# Tuning an antibody Fv against a bacterial histone H1

The target was histone H1 from Actinomycetota, possibly a single domain of it: MVDKRHDISERLSAIAEEIADLALESLRGSIEAGATKASQGEKRLTQARRAVEKAAHLLRSDLSDS

The starting binder was an antibody Fv: VH: EVQLVESGPGLVQPSQSLSITCTVSGFSYFNARVHWVRQSPGKGLEWLGVIGVLGFTYYNAAFISRLSITKDNSKSQVFFKMNSLQPNDTAVYYCDRHLNSGELPYYWGQGTLVTVSA VL: DVLMTQSPLSLPVSLGDQASISCRSSQTLQFGNVPTRLEWYLQKPGQSPKLLIYKVSNRDYGVPDRFSGSGSGTDFTLKISRVEAEDLGVYYCFQELLLPLTFGGGTKLEIK

Structure prediction before any mutation:
Amino acid sequence: MVDKRHDISERLSAIAEEIADLALESLRGSIEAGATKASQGEKRLTQARRAVEKAAHLLRSDLSDS
Amino acid sequence: EVQLVESGPGLVQPSQSLSITCTVSGFSYFNARVHWVRQSPGKGLEWLGVIGVLGFTYYNAAFISRLSITKDNSKSQVFFKMNSLQPNDTAVYYCDRHLNSGELPYYWGQGTLVTVSA
Amino acid sequence: DVLMTQSPLSLPVSLGDQASISCRSSQTLQFGNVPTRLEWYLQKPGQSPKLLIYKVSNRDYGVPDRFSGSGSGTDFTLKISRVEAEDLGVYYCFQELLLPLTFGGGTKLEIK
Repeated sequence: MVDKRHDISERLSAIAEEIADLALESLRGSIEAGATKASQGEKRLTQARRAVEKAAHLLRSDLSDS
Repeated sequence: EVQLVESGPGLVQPSQSLSITCTVSGFSYFNARVHWVRQSPGKGLEWLGVIGVLGFTYYNAAFISRLSITKDNSKSQVFFKMNSLQPNDTAVYYCDRHLNSGELPYYWGQGTLVTVSA
Repeated sequence: DVLMTQSPLSLPVSLGDQASISCRSSQTLQFGNVPTRLEWYLQKPGQSPKLLIYKVSNRDYGVPDRFSGSGSGTDFTLKISRVEAEDLGVYYCFQELLLPLTFGGGTKLEIK
């Protein structure tokens, strides 16, 4: 039986990877357009991804603290 | 644990199509970025293409005219199809899962050998 | 296409030696402050490639600290401080920034 927190953690990790795909697409588009640094939108996507990853990690880590 | 297993035909006749299924286990559902790579003595490791988490596909231009990658998230499967095989397409074909997160960046399958008879 | 050139192609060593493997890209892989998407893999005989290093210098889980990666722009290096028998095999660099994604040609680490 899978703990509900573990299931939620896996779903959050999958969402973080969706955000990472969006960030990578944006990065490649910026390079093709001749930009020399990440856009504000790319930076926001990276922040969102890291926040979601942190949430996923907290749910996994908490499983071992009983 | 996460595992990727390639299932393919082994032997293919010239000009025929190759279909390989990559089955991912160890998740409650599949939603990951999957690359396809092949390895041959003459060309080493070649990246063939990728299907992203959102389902967008990118193909190496050398293969784009004959390559199709699709997936079925409900089955945790990614499907690789390449048309018009010739003997120089003989290689070990791998699927691998790349993550952009910093903790578990990849899982490679064991590979499946595809031989195109001369 | 970004060409990834590795040197040497073959690196004979004695156990306990330091080893240094070079990878050079035909275009810069640096884009501002974005982490550089450069990876190193080891393929042991009869096995699939296994990730060692991602984003130039980060060791994957379980990779011993005798492995280190460095570099920027177009020049990247993998170092092994003391080679062990389990380190023998072919090393590949890989860039995951510019399409098509490309591997280096490989460096075979082998016993003298």

Residues are numbered sequentially along each chain, not by an antibody scheme. The site ran mainly along a target helix. The heavy chain faced an acidic stretch from Asp7 to Glu25, while the light chain covered a more hydrophobic patch of Leu24, Leu27 and Ile31, along with Arg28 and the following loop. All structures and shifts in binding described here came from computation, not from experiment.

Each trial modified the best design so far, called the parent sequence.

## The CDR3 loops and the flanks of the site

Trial 1 made the light-chain substitution Leu97Asp. The leucine lay against target Leu27 and Ile31, and its backbone hydrogen-bonded to Arg28. Predicted binding was far weaker. The variant could not be placed reliably on the target, plausibly because a carboxylate is costly to strip of water beside hydrophobic side chains.

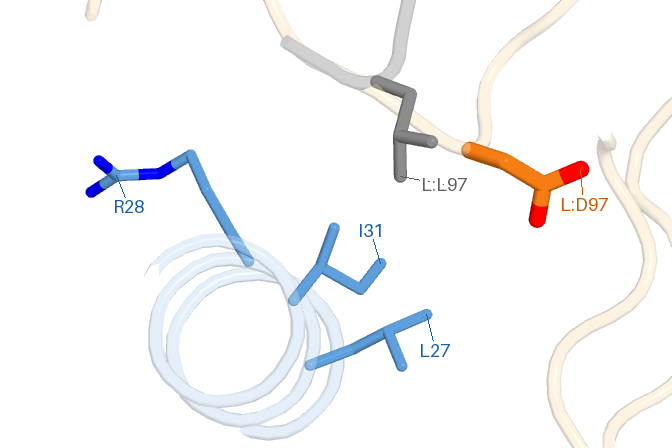
Light-chain Leu97Asp beside target Leu27, Arg28 and Ile31, with the old side chain gray, the new one orange and target residues blue. Dashes in these pictures mark polar contacts in a single prediction; the description keeps to bonds found in a majority of the models.

Trial 2 combined heavy-chain Tyr29Glu and Ser101Arg with light-chain Leu98Asp. The tyrosine touched target Ala14, the serine backbone bonded to Glu17, and the leucine met Ile31. The calculation strongly disfavored the set and gave no dependable binding geometry. Adding an acid near the acidic stretch, or another beside Ile31, could have been responsible, but the effects were not separated.

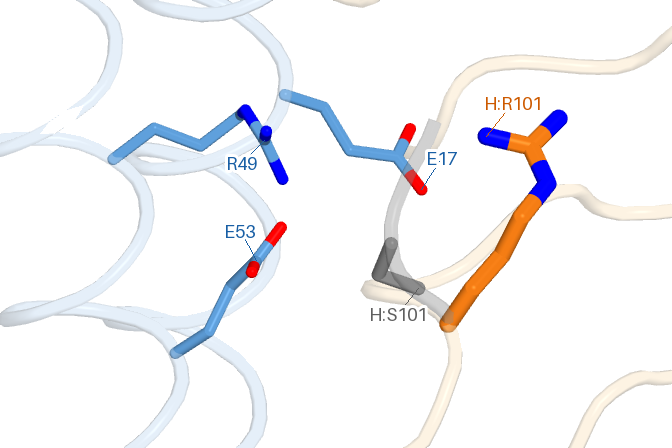
Heavy-chain Ser101Arg with target Glu17, Arg49 and Glu53.

Trial 3 introduced heavy-chain His98Lys, Glu103Asp and Pro105Phe. Of the original residues, only Glu103 had a steady contact, a salt bridge to target Arg60. Predicted binding was essentially unchanged, and the parent sequence was kept. None of the new residues engaged the target consistently, which suggests that the salt bridge was dispensable.

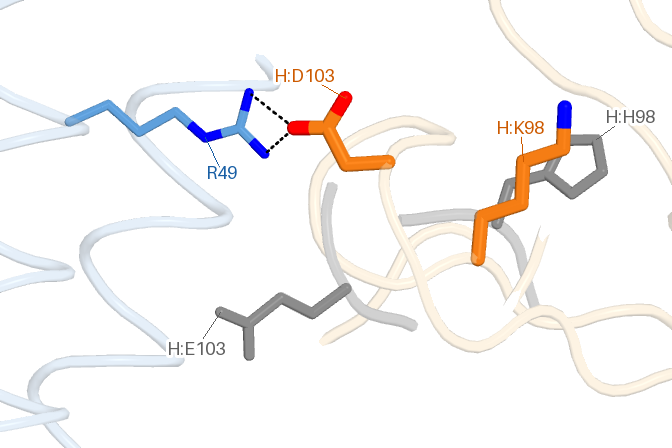
Heavy-chain Glu103Asp and His98Lys with target Arg49, the old binder overlaid on the new pose.

## CDR-H1, CDR-H2 and CDR-L1 along the helix

Trial 4 joined heavy-chain Asn31Ser and Gly52Leu to light-chain Arg37Phe. The asparagine touched target Ala14 and hydrogen-bonded to Glu18, the glycine grazed Asp21, and the arginine rested on Leu24. This variant was a better predicted binder and became the parent sequence.

Heavy-chain Ser31 now bonded to the backbone of target Ala14, and heavy-chain Leu52 lay against Asp21 and Leu24, whereas light-chain Phe37 only brushed Leu27. Heavy-chain Tyr29 and the Leu54 backbone gained hydrogen bonds to target Asp7 and Asp21, respectively, while light-chain Leu97 lost its bond to Arg28. The new leucine may have filled space left empty by glycine, though this trial could not credit any single substitution.

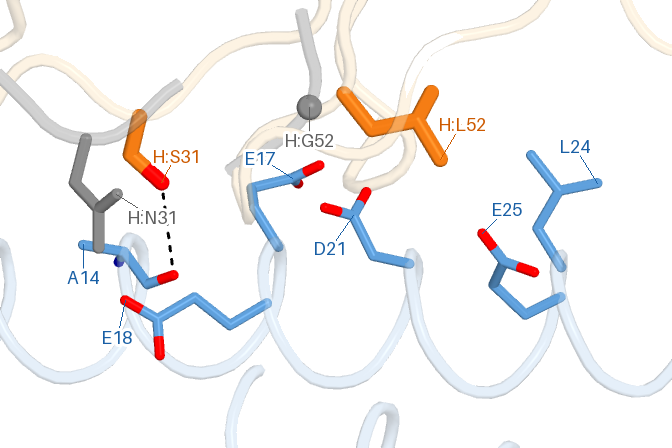
Heavy-chain Asn31Ser and Gly52Leu with target Ala14, Glu18, Asp21 and Leu24.

Trial 5 tested light-chain Phe31Tyr. The phenylalanine nestled where the target helix meets the loop, among Leu27, Ser30, Ile31, Ala35, Thr36 and Lys37. The variant scored below the parent sequence. Tyrosine retained only the Ile31 contact, and heavy-chain Tyr29 lost its bond to target Asp7. The added hydroxyl probably fitted this niche poorly and displaced the ring.

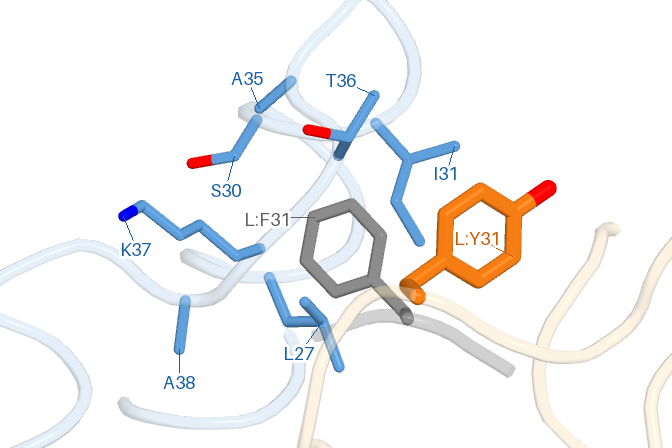
Light-chain Phe31Tyr with target Leu27, Ile31 and the Ala35 to Ala38 loop.

Trial 6 made the heavy-chain reversion Ser31Asn, where serine touched target Ala14 and bonded to its backbone. The substitution was predicted to weaken binding. Asparagine still touched Ala14 but lacked the hydrogen bond, and heavy-chain Leu52 slipped off target Leu24. This isolated a contribution from serine, whose short side chain seems suited to approaching the helix backbone.

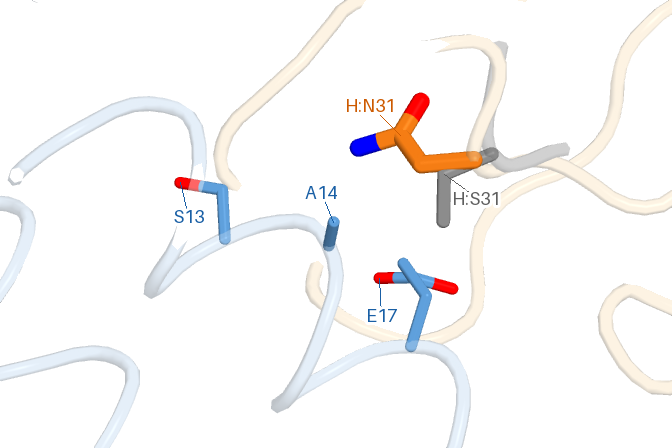
Heavy-chain Ser31Asn with target Ser13, Ala14 and Glu17.

Trial 7 brought together heavy-chain Ser31Thr and light-chain Phe31Leu and Phe37Arg. The serine bonded to target Ala14, Phe31 occupied the niche between helix and loop, and Phe37 skimmed Leu27. The combination was disfavored by the calculation. Threonine touched Ala14 without bonding, leucine reached only Leu27, Ile31 and Thr36, and arginine scarcely met Leu24. Either the missing bond or the less completely filled niche could account for the decline.

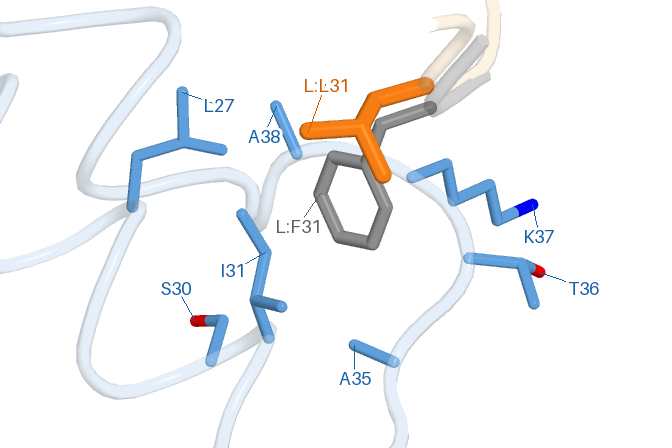
Light-chain Phe31Leu with target Leu27, Ser30, Ile31 and the adjoining loop.

Trial 8 examined heavy-chain Leu54Ile. The leucine contacted target Glu18, Asp21 and Leu22, with a hydrogen bond from its backbone to Asp21. Predicted binding was weaker. Isoleucine kept the same neighbors but lost that bond, and heavy-chain Leu52 and Tyr58 parted from target Leu24 and Arg28, respectively. Branching closer to the backbone may have nudged CDR-H2 out of position.

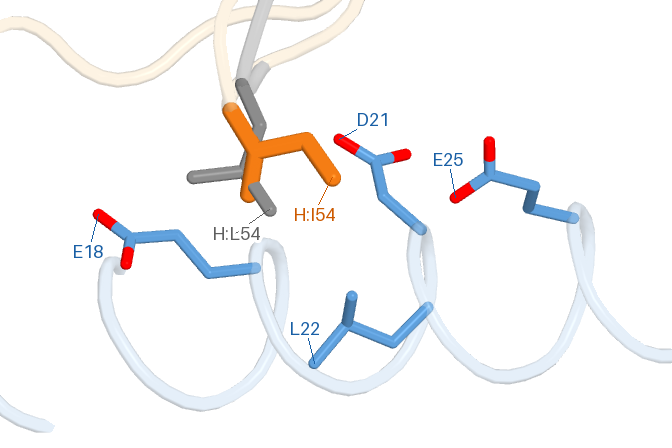
Heavy-chain Leu54Ile with target Glu18, Asp21, Leu22 and Glu25.

## The patch around target Ile31

Trial 9 introduced light-chain Leu97Glu, replacing a side chain that leaned on target Ile31. The variant scored far below the parent sequence, and no trustworthy complex emerged. Glutamate reaches farther than aspartate yet fared similarly, pointing to a mismatch between negative charge and this hydrophobic surface.

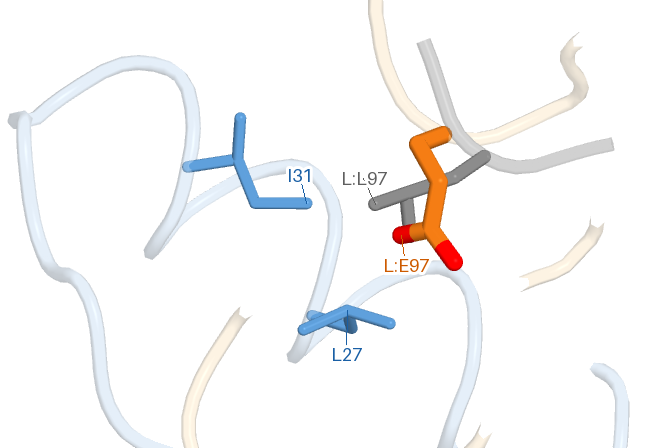
Light-chain Leu97Glu with target Leu27 and Ile31.

Trial 10 made light-chain Phe31Trp, at the ring that spanned target Leu27, Ser30, Ile31 and Ala35 through Lys37. The result was a poorer predicted binder. Tryptophan nevertheless kept all those contacts, reached Ala38 and hydrogen-bonded to the Ala35 backbone. The contacts do not explain this outcome, a reminder that touching more of a target need not improve a design.

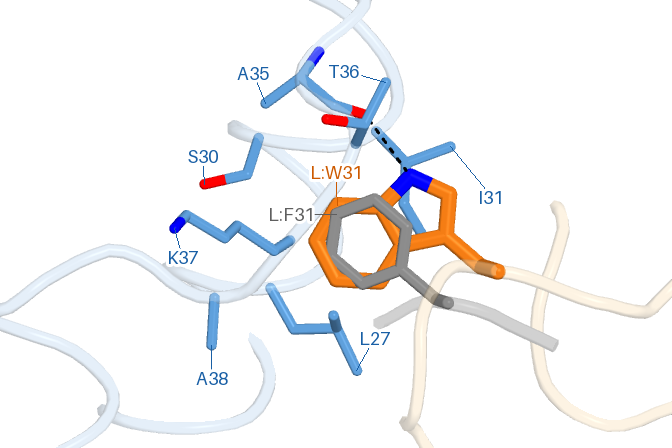
Light-chain Phe31Trp with target Leu27, Ile31 and loop residues Ala35 to Ala38.

## The acidic stretch from target Asp7 to Glu17

Trial 11 tested heavy-chain Tyr29Ala. The tyrosine hydrogen-bonded to target Asp7 and lay across Glu10 and Arg11. The calculation disfavored the substitution. Alanine made no lasting contact, and heavy-chain Leu52, Leu54 and Tyr58 each lost some packing. A methyl group was presumably too short to anchor this end of the interface.

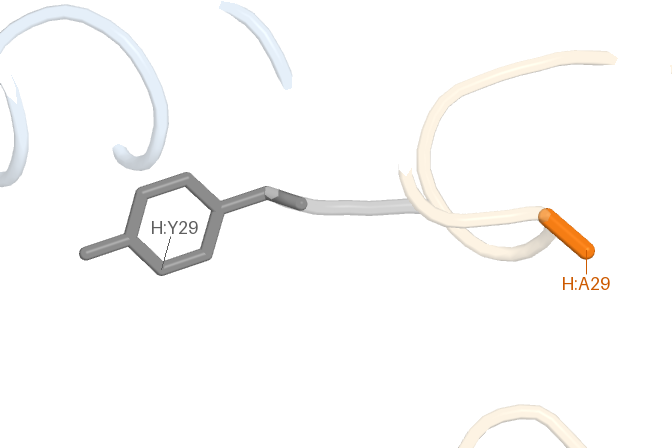
Heavy-chain Tyr29Ala, with the old binder overlaid on the new pose and no target residue near enough to draw.

Trial 12 made heavy-chain Leu99Arg, at a leucine that rested against target Glu17. The substitution was predicted to strengthen binding and was carried into the parent sequence. Arginine itself had no persistent partner, but heavy-chain Tyr29, Ser31 and Arg33 gained packing against target Asp7, Glu17 and Leu24, respectively. Longer-range attraction to the acidic helix, or a small resettling of the loops, might explain the gain; no direct contact of the arginine does.

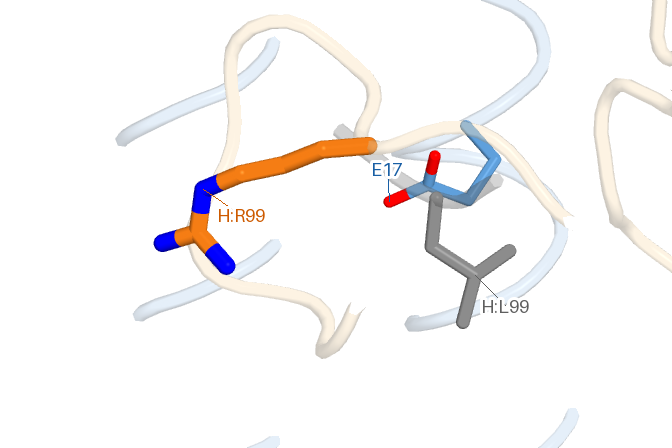
Heavy-chain Leu99Arg with target Glu17.

Trial 13 examined heavy-chain Tyr29Trp. The tyrosine now lay along target Asp7, Glu10 and Arg11, still bonded to Asp7. Predicted binding was much weaker. Tryptophan kept Glu10 and Arg11 but lost Asp7, and heavy-chain Ser31 left target Glu17. A restored salt bridge from heavy-chain Glu103 to target Arg60 did not compensate. The tyrosine hydroxyl probably mattered, but alanine also lacked it and cost less in the earlier parent sequence, so bulk may have added a penalty.

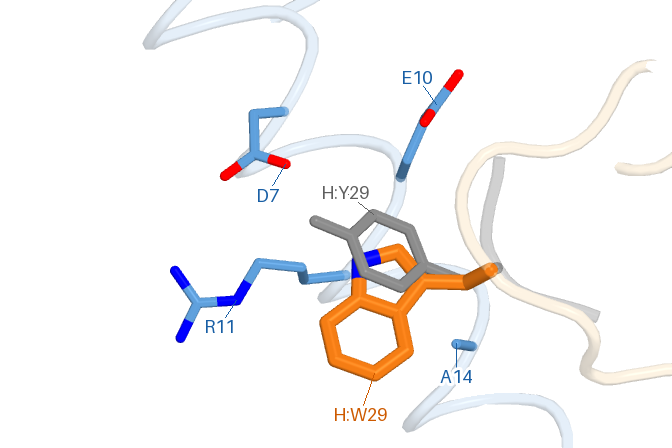
Heavy-chain Tyr29Trp with target Asp7, Glu10, Arg11 and Ala14.

## Around target Arg28 and Asp21

Trial 14 combined light-chain Leu98Met, Leu99Gly and Leu101Ile. Leu99 pressed against target Arg28, while the other two leucines just reached it, Leu98 also grazing Ile31. This variant was a poorer predicted binder. Methionine settled on Ile31, the glycine backbone bonded to Arg28, and isoleucine had no stable contact. Lost packing or greater flexibility at the glycine may have outweighed the new interactions, though it was not tested alone.

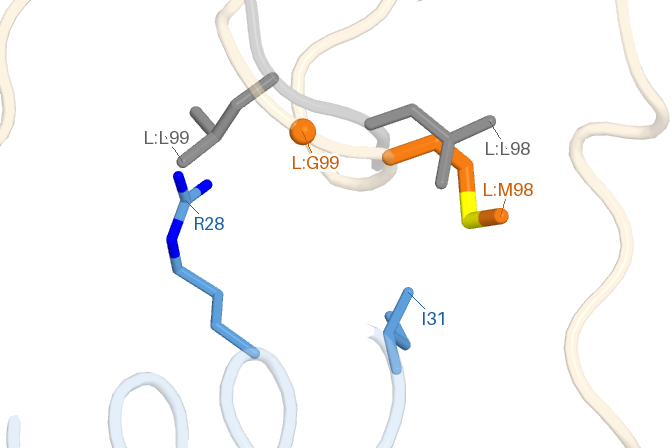
Light-chain Leu98Met and Leu99Gly with target Arg28 and Ile31.

Trial 15 introduced heavy-chain Ser28Thr, Arg33Ala and Tyr58Glu. The serine touched target Glu10. The arginine formed a salt bridge with Asp21, bonded to the Ala20 backbone and lay on Leu24, while the tyrosine bonded to Glu25 and contacted Arg28. The set was heavily disfavored by the calculation. Threonine and alanine made only glancing contact with Asp7 and Asp21, respectively, and the new glutamate sat near Glu25. Removing a complementary charge while adding a repulsive one was a likely cause.

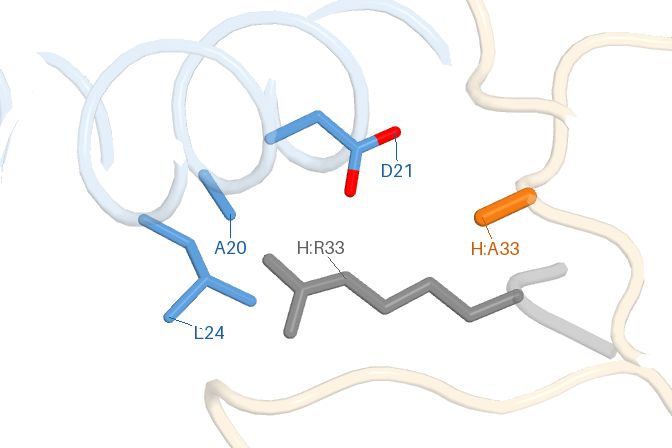
Heavy-chain Arg33Ala with target Ala20, Asp21 and Leu24.

## The middle of the helix and its two ends

Trial 16 made heavy-chain Tyr29Ile, Leu54Ala and Asn100Leu. The tyrosine engaged target Asp7, Glu10 and Arg11, and the leucine covered Glu18, Asp21 and Leu22. The asparagine bonded to the side chain and backbone of Glu17 and touched Ala20. Together they were predicted to weaken binding greatly. Isoleucine had no steady partner, alanine reached only Glu18, and the new leucine met Ala20 and Leu24, bonding to Glu17 only through its own backbone. Smaller side chains and lost polar groups probably eroded several parts of the interface at once.

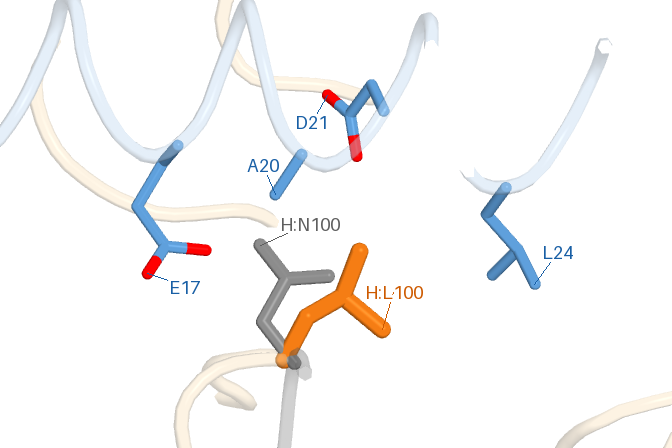
Heavy-chain Asn100Leu with target Glu17, Ala20, Asp21 and Leu24.

Trial 17 joined heavy-chain Tyr29Ile and Asn100Gln to light-chain Phe31Tyr. The original residues engaged target Asp7, Glu17 and the niche beside the loop, respectively. The variant was a far poorer predicted binder. Isoleucine touched only Arg11, glutamine left Glu17 and brushed Leu24, and tyrosine kept just Ile31 and Thr36. Glutamine's extra length may have misplaced its amide, but Phe31Tyr had already been disfavored alone, so the cause could have been shared.

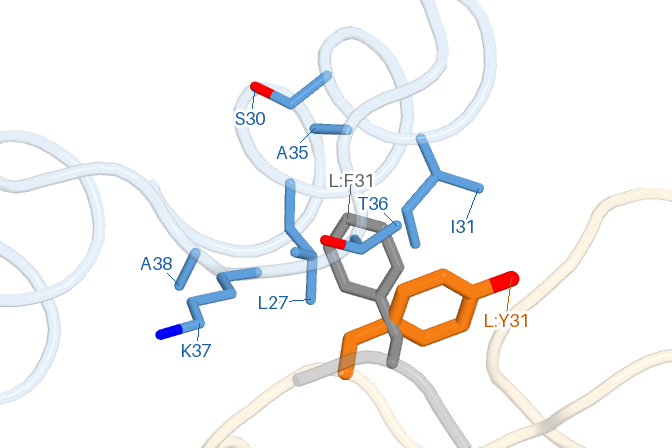
Light-chain Phe31Tyr with target Leu27, Ile31 and the loop around Thr36.

Trial 18 repeated light-chain Leu97Glu in the updated parent sequence, where the leucine touched target Ile31 and its backbone bonded to Arg28. Predicted binding was again far weaker, with no reliable placement of the antibody. The nearby positive charge of Arg28 apparently could not make an acid acceptable here.

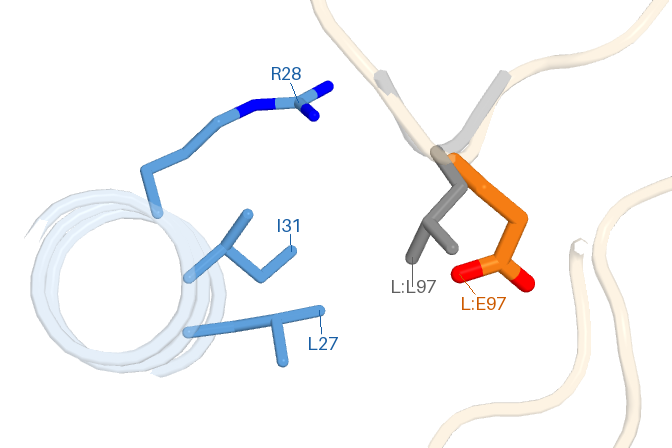
Light-chain Leu97Glu with target Leu27, Arg28 and Ile31, the variant overlaid on the earlier design's pose.

## The whole interface

The best design overall came from trial 12: VH: EVQLVESGPGLVQPSQSLSITCTVSGFSYFSARVHWVRQSPGKGLEWLGVILVLGFTYYNAAFISRLSITKDNSKSQVFFKMNSLQPNDTAVYYCDRHRNSGELPYYWGQGTLVTVSA VL: DVLMTQSPLSLPVSLGDQASISCRSSQTLQFGNVPTFLEWYLQKPGQSPKLLIYKVSNRDYGVPDRFSGSGSGTDFTLKISRVEAEDLGVYYCFQELLLPLTFGGGTKLEIK

It carried heavy-chain Asn31Ser, Gly52Leu and Leu99Arg, plus light-chain Arg37Phe. It was a far better predicted binder than the starting Fv, and its interface was modelled with moderate confidence.

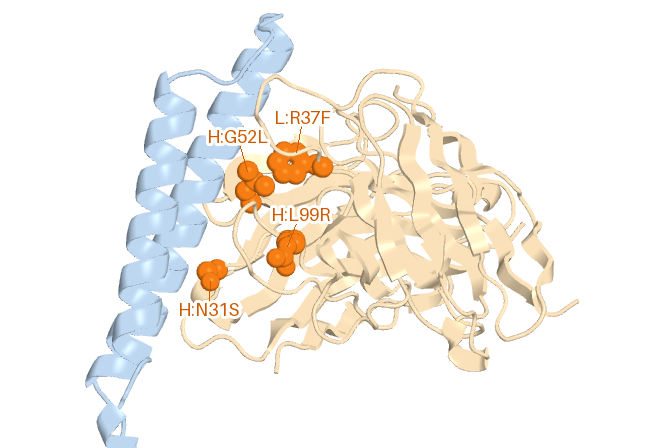
The final complex, with the target pale blue, the binder pale orange and side chains that differ from the start as orange spheres.

Along the target's acidic stretch, the predictions favored precisely sized hydrogen-bonding residues on the heavy chain: tyrosine at 29 for Asp7 and a small serine at 31 beside Ala14. They also preferred leucine over isoleucine at heavy-chain 54, and arginine over leucine at heavy-chain 99, even without a steady contact. Heavy-chain Arg33 paired with target Asp21, Leu52 covered target Leu24, Tyr58 bonded to target Glu25 and Asn100 held target Glu17, although these positions were only changed in combinations.

Around target Leu27, Arg28 and Ile31, the predictions favored a hydrophobic light-chain surface, with phenylalanine at 31, leucine at 97 and, less certainly, leucine at 99. They argued most consistently against an acid at light-chain 97, and also against exchanging the aromatic rings at light-chain 31 and heavy-chain 29 for larger ones. Designs that added negative charge opposite the acidic helix were likewise disfavored, though each carried other substitutions too.